Interviewer: The target is a DUF1850 domain-containing protein from Burkholderiales: MLAALCLAAGGFHATVAADAFTLSWRHSIEKIEWRESYLIRDNRLFIADAAVRGSGAGMDPPEGARLEHGAWHYRPAQPWRESIVLSRSEFAGDYLLCTERRCAPLETWMAGAPAGVPAELSACRTERR

The starting design is a 63-residue minibinder: SAKEILKILYKEFKKENNIKISKMEFATKVDGPQDKEIMKKIEKNPKLKKLYDEYIEELKKEQ

Where do they meet?

Designer: The binder's second helix lies against target Trp25, Trp34, Met59, Pro62 and Tyr74. The following loop sets binder Pro33 among target Leu23, Trp25, Ile84, Leu86 and Tyr95, while the outer helices reach target Ile29. All structures and outcomes here are computed predictions, untested by experiment.

Interviewer: Does p.Ser22Ala/p.Lys23Tyr/p.Asp31Phe make it a better binder?

Designer: No, it's predicted to be about the same. Binder positions 22 and 23 still touch target Pro62 and Met59. Position 31 trades a hydrogen bond to target Ser28 for packing on His27 and Ala92. We keep the starting design.

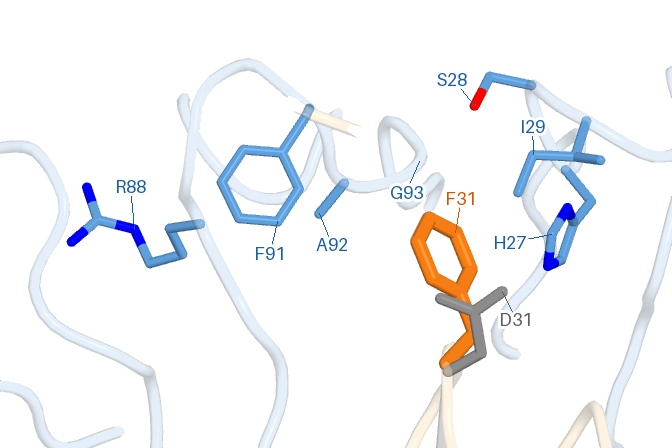
The p.Asp31Phe swap near target His27, Ser28 and Ala92, with the old side chain gray, the new one orange and target residues blue. Each close-up shows one of several predicted models, with close polar atoms joined by dashes; the text goes by what most predictions agree on, which may be fewer bonds.

Interviewer: Assess whether p.Ile19Tyr/p.Glu25Met/p.Asp35Asn damages binding.

Designer: It does; predicted binding suffers, and no reliable pose emerges. Binder Ile19 only grazes the target, but Glu25 hydrogen-bonds to the backbone of target Ala77, and Asp35 forms a salt bridge with target Arg81. Removing those acids may be the cost.

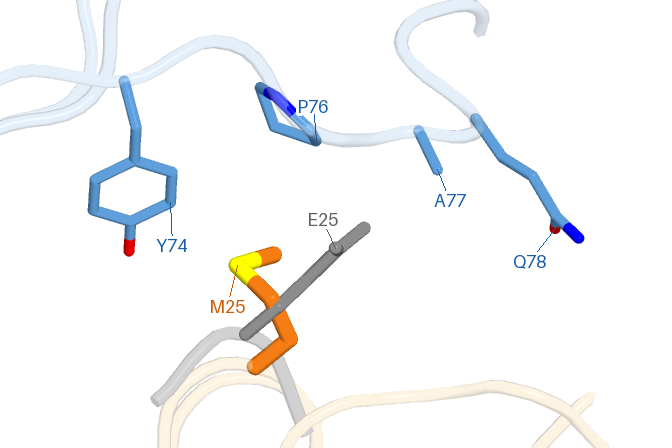
The p.Glu25Met swap near target Tyr74, Pro76 and Ala77.

Interviewer: Is binding worse or better with p.Lys29Gln?

Designer: Far better, in the prediction. Binder Lys29, on the second helix, puts a positive charge against target Arg81. Neutral glutamine hardly touches that arginine, so relief from repulsion is the likely explanation. Binder Asp31 also gains contact with target His27, and Gln63 with target Lys31. This becomes the best design so far.

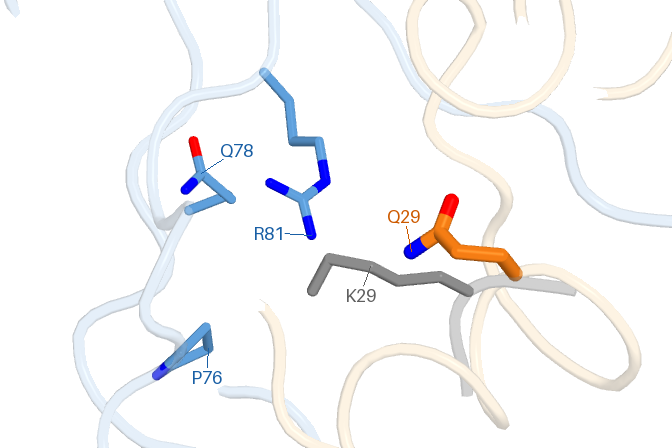
The p.Lys29Gln swap near target Gln78 and Arg81.

Interviewer: Would p.Pro33Asp make the binder better?

Designer: Probably not; it looks far worse, with no dependable placement. The binder's proline nestles in a hydrophobic pocket and stiffens its own loop. Aspartate presumably loses that fit and brings a charge that is costly to bury.

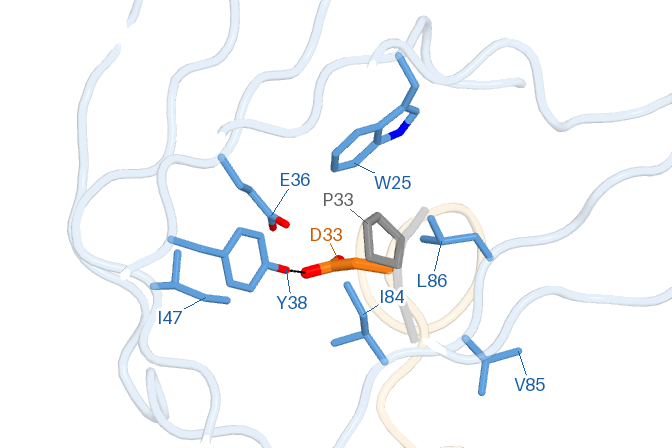
The p.Pro33Asp swap near target Trp25, Ile84 and Leu86.

Interviewer: Could p.Met24Tyr/p.Lys36His/p.Tyr55Phe weaken the interaction?

Designer: Yes, it likely does. Binder Tyr24 keeps much of methionine's packing and hydrogen-bonds to the backbone of target Met59, while Phe55 still touches target Ile29. But binder position 36 exchanges its salt bridge with target Glu120 for a hydrogen bond to Ser83. That may be a poor trade, though the swaps aren't separated.

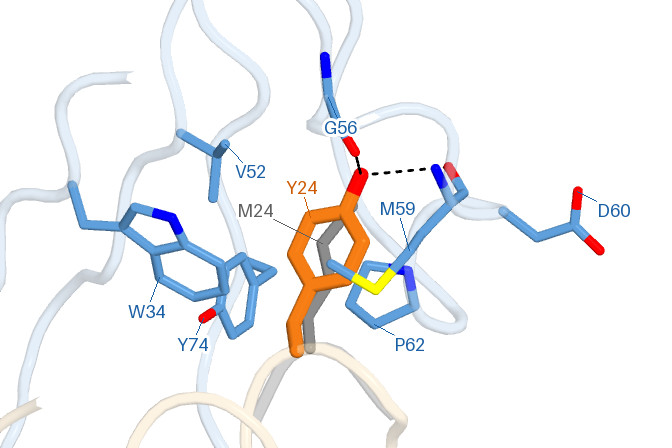
The p.Met24Tyr swap near target Trp34, Met59 and Tyr74.

Interviewer: Does p.Leu6Ile/p.Gly32Leu improve the binder?

Designer: No, it's predicted to be far worse, and its position is unresolved. Binder Leu6 only brushes target Ile29, whereas Gly32 begins the loop and bonds through its backbone to target Tyr95. A side chain there may crowd the target or strain the turn.

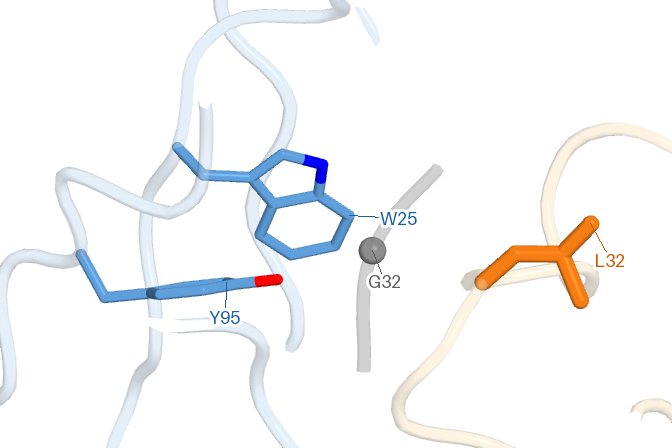
The p.Gly32Leu variant laid onto the earlier design's pose, near target Trp25 and Tyr95.

Interviewer: Assess whether p.Ser22Phe/p.Asp31Tyr/p.Pro33Leu harms binding.

Designer: It does; predicted binding falls sharply, without a credible pose. Binder Ser22 touches target Pro62, Asp31 hydrogen-bonds to target His27 and Ser28, and Pro33 fills the pocket. I suspect the lost proline, but all these positions gain bulk together.

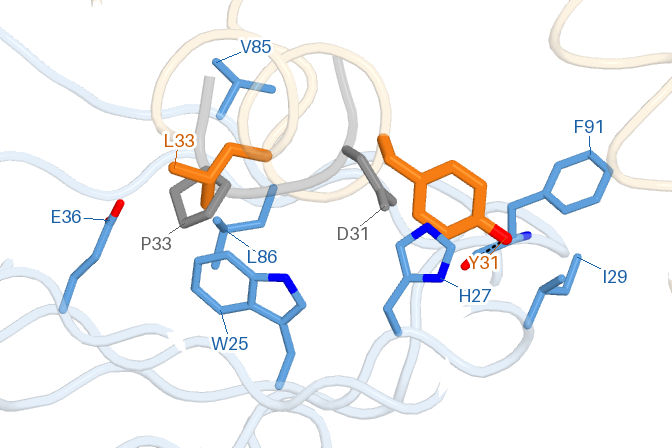
The p.Pro33Leu and p.Asp31Tyr swaps near target Trp25, His27 and Leu86.

Interviewer: Is binding worse or better with p.Lys23Glu/p.Asp31Met/p.Gln34Leu?

Designer: Better, by the prediction. Binder Glu23 keeps contact with target Met59 and adds a hydrogen bond to the backbone of Asp60, despite their like charges. Binder Met31 gives up aspartate's side-chain bonds and packs against target His27 and Trp34, rings that suit a flexible, nonpolar chain. Binder Leu34 retains the backbone pairing with target Val85. No swap earns sole credit, and all enter the best design so far.

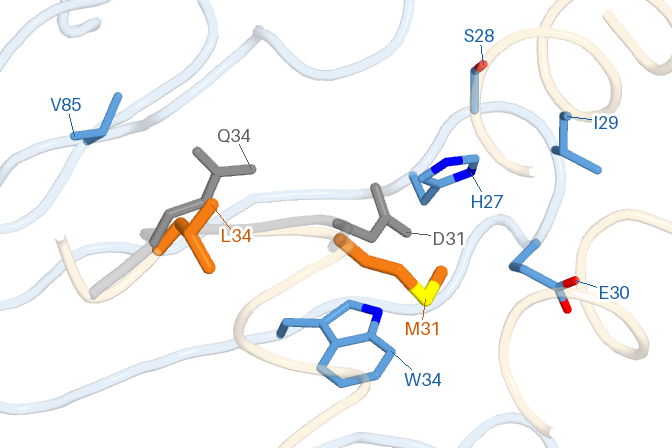
The p.Asp31Met and p.Gln34Leu swaps near target His27, Trp34 and Val85.

Interviewer: Would p.Glu25Ile/p.Gly32Ala help?

Designer: Probably not; it looks far worse, with no settled pose. Binder Glu25 now reaches both the backbone of target Ala77 and the charge of Arg81, and isoleucine can bond to neither. Binder Gly32 makes only light contact here, but even a methyl group might disturb its turn.

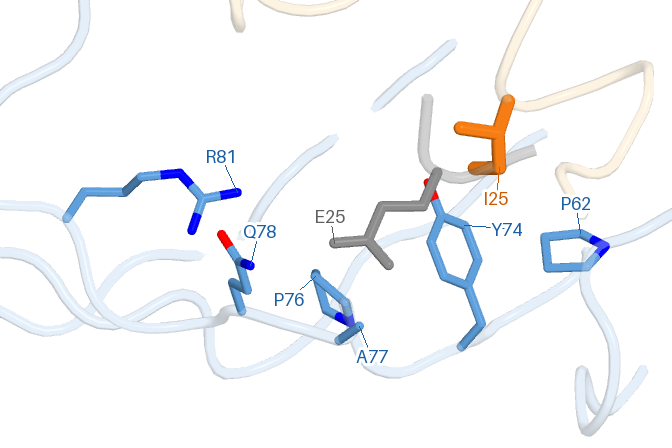
The p.Glu25Ile swap near target Tyr74, Ala77 and Arg81.

Interviewer: Could p.Ala27Val/p.Pro33Met/p.Leu34Gly weaken the interaction?

Designer: Yes, it likely weakens it greatly, and no trustworthy complex appears. Binder Ala27 rests on target Met59, and branched valine is less suited to a helix. Methionine and glycine probably loosen the binder loop that fills the pocket and pairs with target Val85.

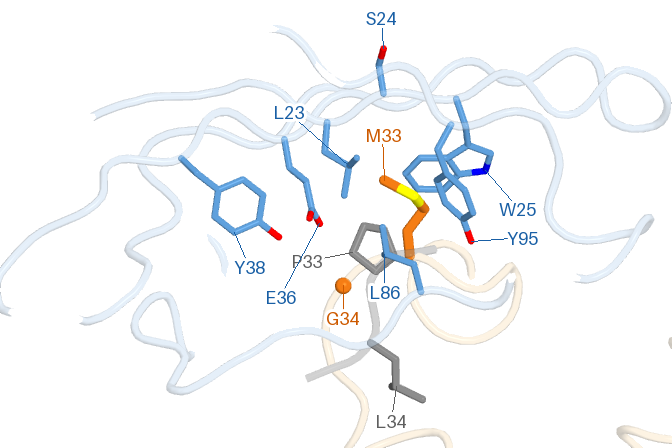
The p.Pro33Met and p.Leu34Gly swaps near target Leu23, Trp25 and Leu86.

Interviewer: Does p.Pro33Leu/p.Glu62Asp make a better binder?

Designer: No, a worse one, as modelled. Binder position 62 skims target Ile29 either way. Binder Leu33, however, lies outside the pocket, against target Ser87 and Ser89, and Ala27's neighbour Thr28 loses target Trp25. Being hydrophobic seems insufficient at position 33; proline's compact ring probably matters.

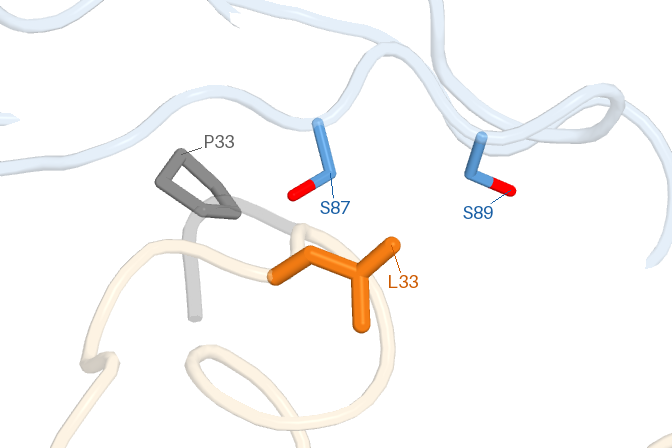
The p.Pro33Leu swap near target Ser87 and Ser89, with the old binder laid onto the new pose.

Interviewer: Assess whether p.Lys3Val/p.Leu34Val/p.Lys60Arg damages binding.

Designer: It does; predicted binding suffers badly. Binder position 3 loses its hydrogen bond to the backbone of target Ala57 and touches Ile29 instead. Binder Val34 keeps its backbone pairing, and Arg60 gains a salt bridge with target Glu90. Yet binder Met31 and Lys36 lose backbone bonds to target Trp25 and Ser83, suggesting a poorly seated loop.

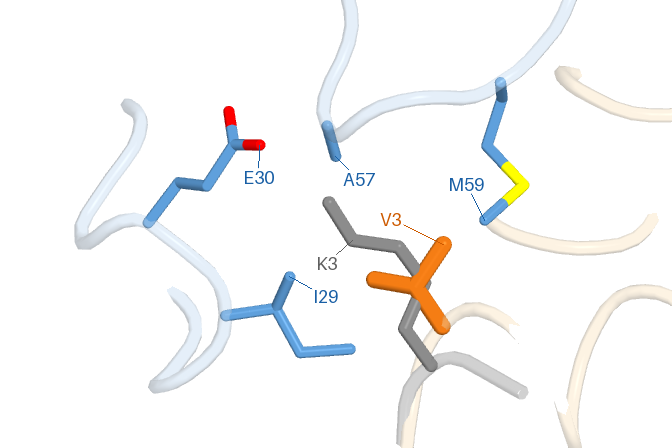
The p.Lys3Val swap near target Ile29, Glu30 and Ala57.

Interviewer: Is binding worse or better with p.Glu23Gln/p.Glu25Lys/p.Asp35Glu?

Designer: Far worse in the prediction, with no convincing pose. Binder Glu25 and Asp35 both pair with target Arg81; one now turns positive and the other lengthens. Binder position 23 sheds its charge beside target Asp60. The charge reversal is my main suspect.

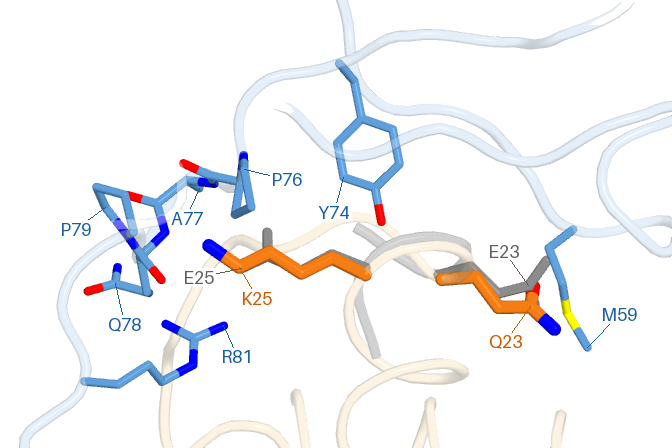
The p.Glu25Lys and p.Glu23Gln swaps near target Met59, Ala77 and Arg81, with the variant laid onto the earlier design's pose.

Interviewer: Would p.Glu25Phe make the binder better?

Designer: Probably not; it looks far worse, and its placement is uncertain. A ring might seem to suit target Tyr74 and Pro76, but it cannot reproduce glutamate's bonds to target Ala77 and Arg81. This swap comes alone, so it implicates binder position 25 directly.

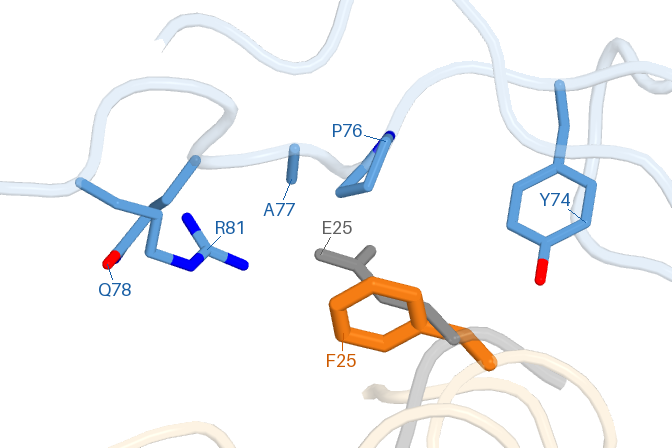
The p.Glu25Phe swap near target Tyr74, Pro76 and Arg81.

Interviewer: Could p.Lys20Ile/p.Gln63Trp weaken the interaction?

Designer: Yes, probably by a lot. Binder position 20 loses its backbone hydrogen bond to target Gln78. At the binder's tip, tryptophan keeps packing on target Phe91 but drops glutamine's bond to Ser28. Binder Lys3, Thr28 and Met31 lose hydrogen bonds too, so the disturbance appears to spread.

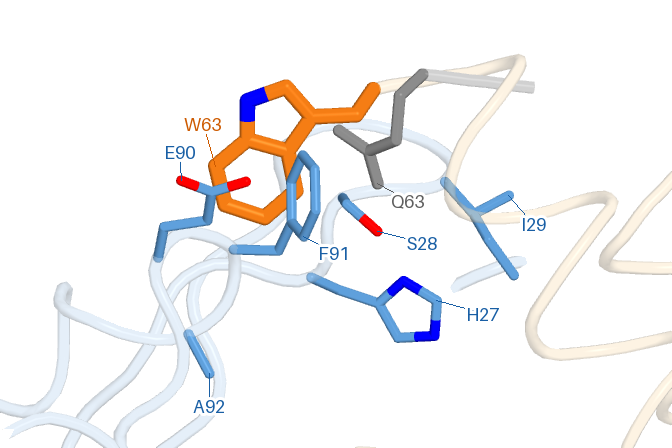
The p.Gln63Trp swap near target Ser28 and Phe91.

Interviewer: Does p.Thr28Ala/p.Tyr55Phe improve the binder?

Designer: Yes, it's predicted to. Binder Ala28 stays against target Trp34 but gives up threonine's contact with Trp25 and hydrogen bond to Tyr74. Binder Met24 regains target Trp34, and position 55 remains peripheral. The contacts don't clearly explain the gain, though alanine may steady the helix. Both swaps join the best design so far.

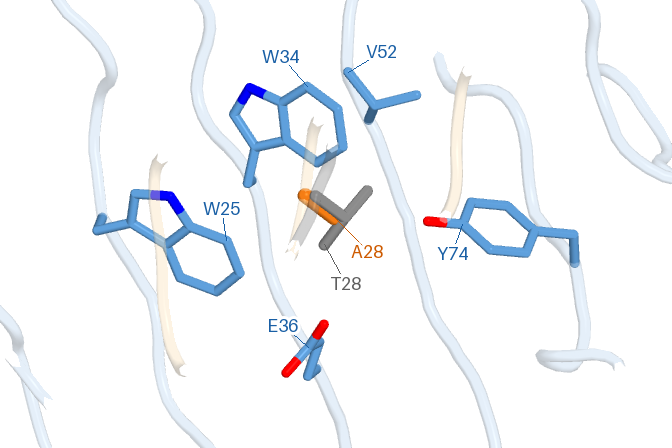
The p.Thr28Ala swap near target Trp25, Trp34 and Tyr74.

Interviewer: Assess whether p.Ile19Thr/p.Glu25Met/p.Leu59His harms binding.

Designer: It does; predicted binding drops steeply, leaving no reliable pose. Binder Ile19 is marginal, but Leu59 packs on target Ser28 and Ile29, where polar histidine may fit poorly. Methionine also removes binder Glu25's means of bonding to target Ala77.

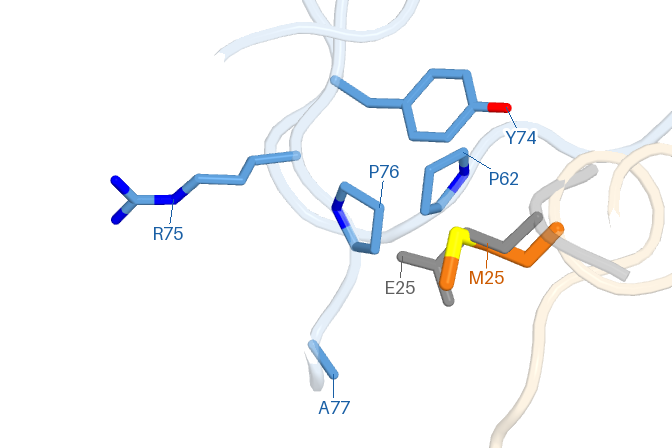
The p.Glu25Met swap near target Tyr74, Pro76 and Ala77.

Interviewer: Is binding worse or better with p.Glu25Ile alone?

Designer: Far worse, as computed. Binder Ile25 packs on target Pro62 and Tyr74 instead of Pro76, and the bond to the Ala77 backbone disappears. Binder Met31 also loses its backbone bond to target Trp25. Glutamate has no salt bridge in the best design so far, so its hydrogen bond looks like the important feature.

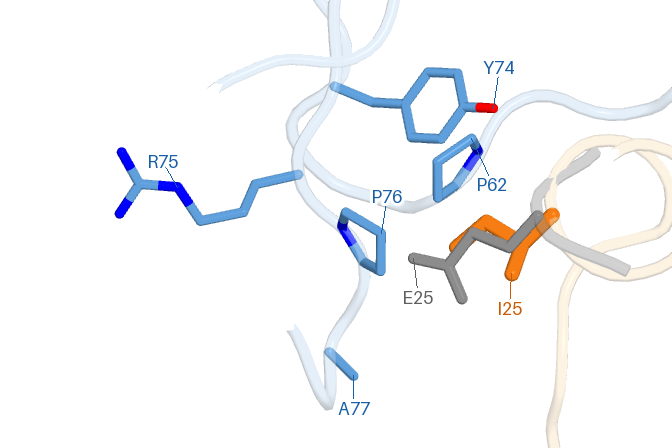
The p.Glu25Ile swap near target Pro62, Tyr74 and Ala77.

Interviewer: Would p.Glu25Ala/p.Asp35Gly help?

Designer: Probably not; it looks far worse. Binder Ala25 touches target Tyr74 but cannot bond to Ala77, and Gly35 abandons the salt bridge with target Arg81 without finding a steady partner. Shrinking these side chains seems to leave both polar sites unserved.

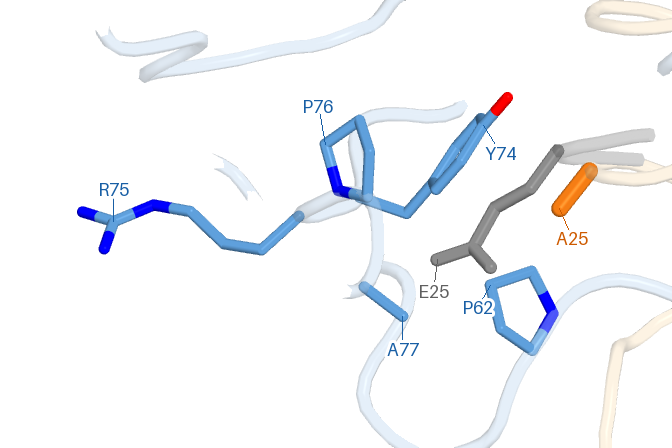
The p.Glu25Ala swap near target Tyr74, Pro76 and Ala77.

Interviewer: Which design comes out best overall?

Designer: The one carrying p.Lys23Glu/p.Thr28Ala/p.Lys29Gln/p.Asp31Met/p.Gln34Leu/p.Tyr55Phe, predicted to bind far better than the start, with a confidently modelled interface.

Its sequence is: SAKEILKILYKEFKKENNIKISEMEFAAQVMGPLDKEIMKKIEKNPKLKKLYDEFIEELKKEQ

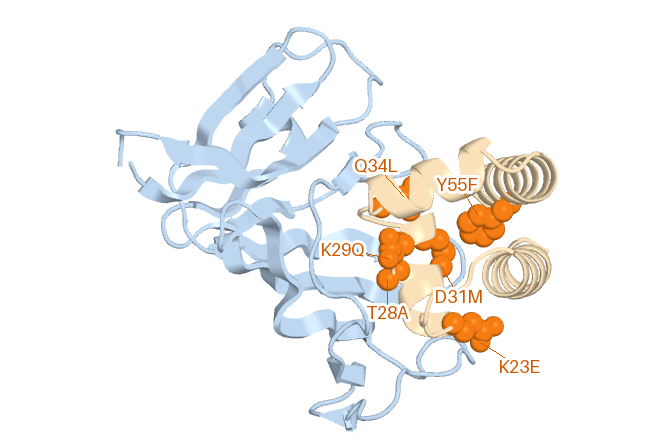
The final complex, with the target pale blue, the binder pale orange and side chains that differ from the start as orange spheres.

Interviewer: So what does this target want from a binder?

Designer: The predictions favor proline at binder position 33, in the pocket of target Leu23, Trp25, Ile84, Leu86 and Tyr95, with glycine before it and a backbone pairing with target Val85 after it. They favor glutamate at binder 25, bonding to the backbone of target Ala77, and neutral glutamine at binder 29, near target Arg81. Binder Met24 supplies broad hydrophobic packing around target Trp34, Pro62 and Tyr74.

With less certainty, because those swaps come in groups, they favor binder Glu23, a small residue at 28, methionine at 31, and retaining the salt bridges from binder Asp35 to target Arg81 and binder Lys36 to target Glu120. They argue against positive charge beside target Arg81, replacing the binder's loop proline or glycine, and trading binder Glu25's hydrogen bond for hydrophobic contact.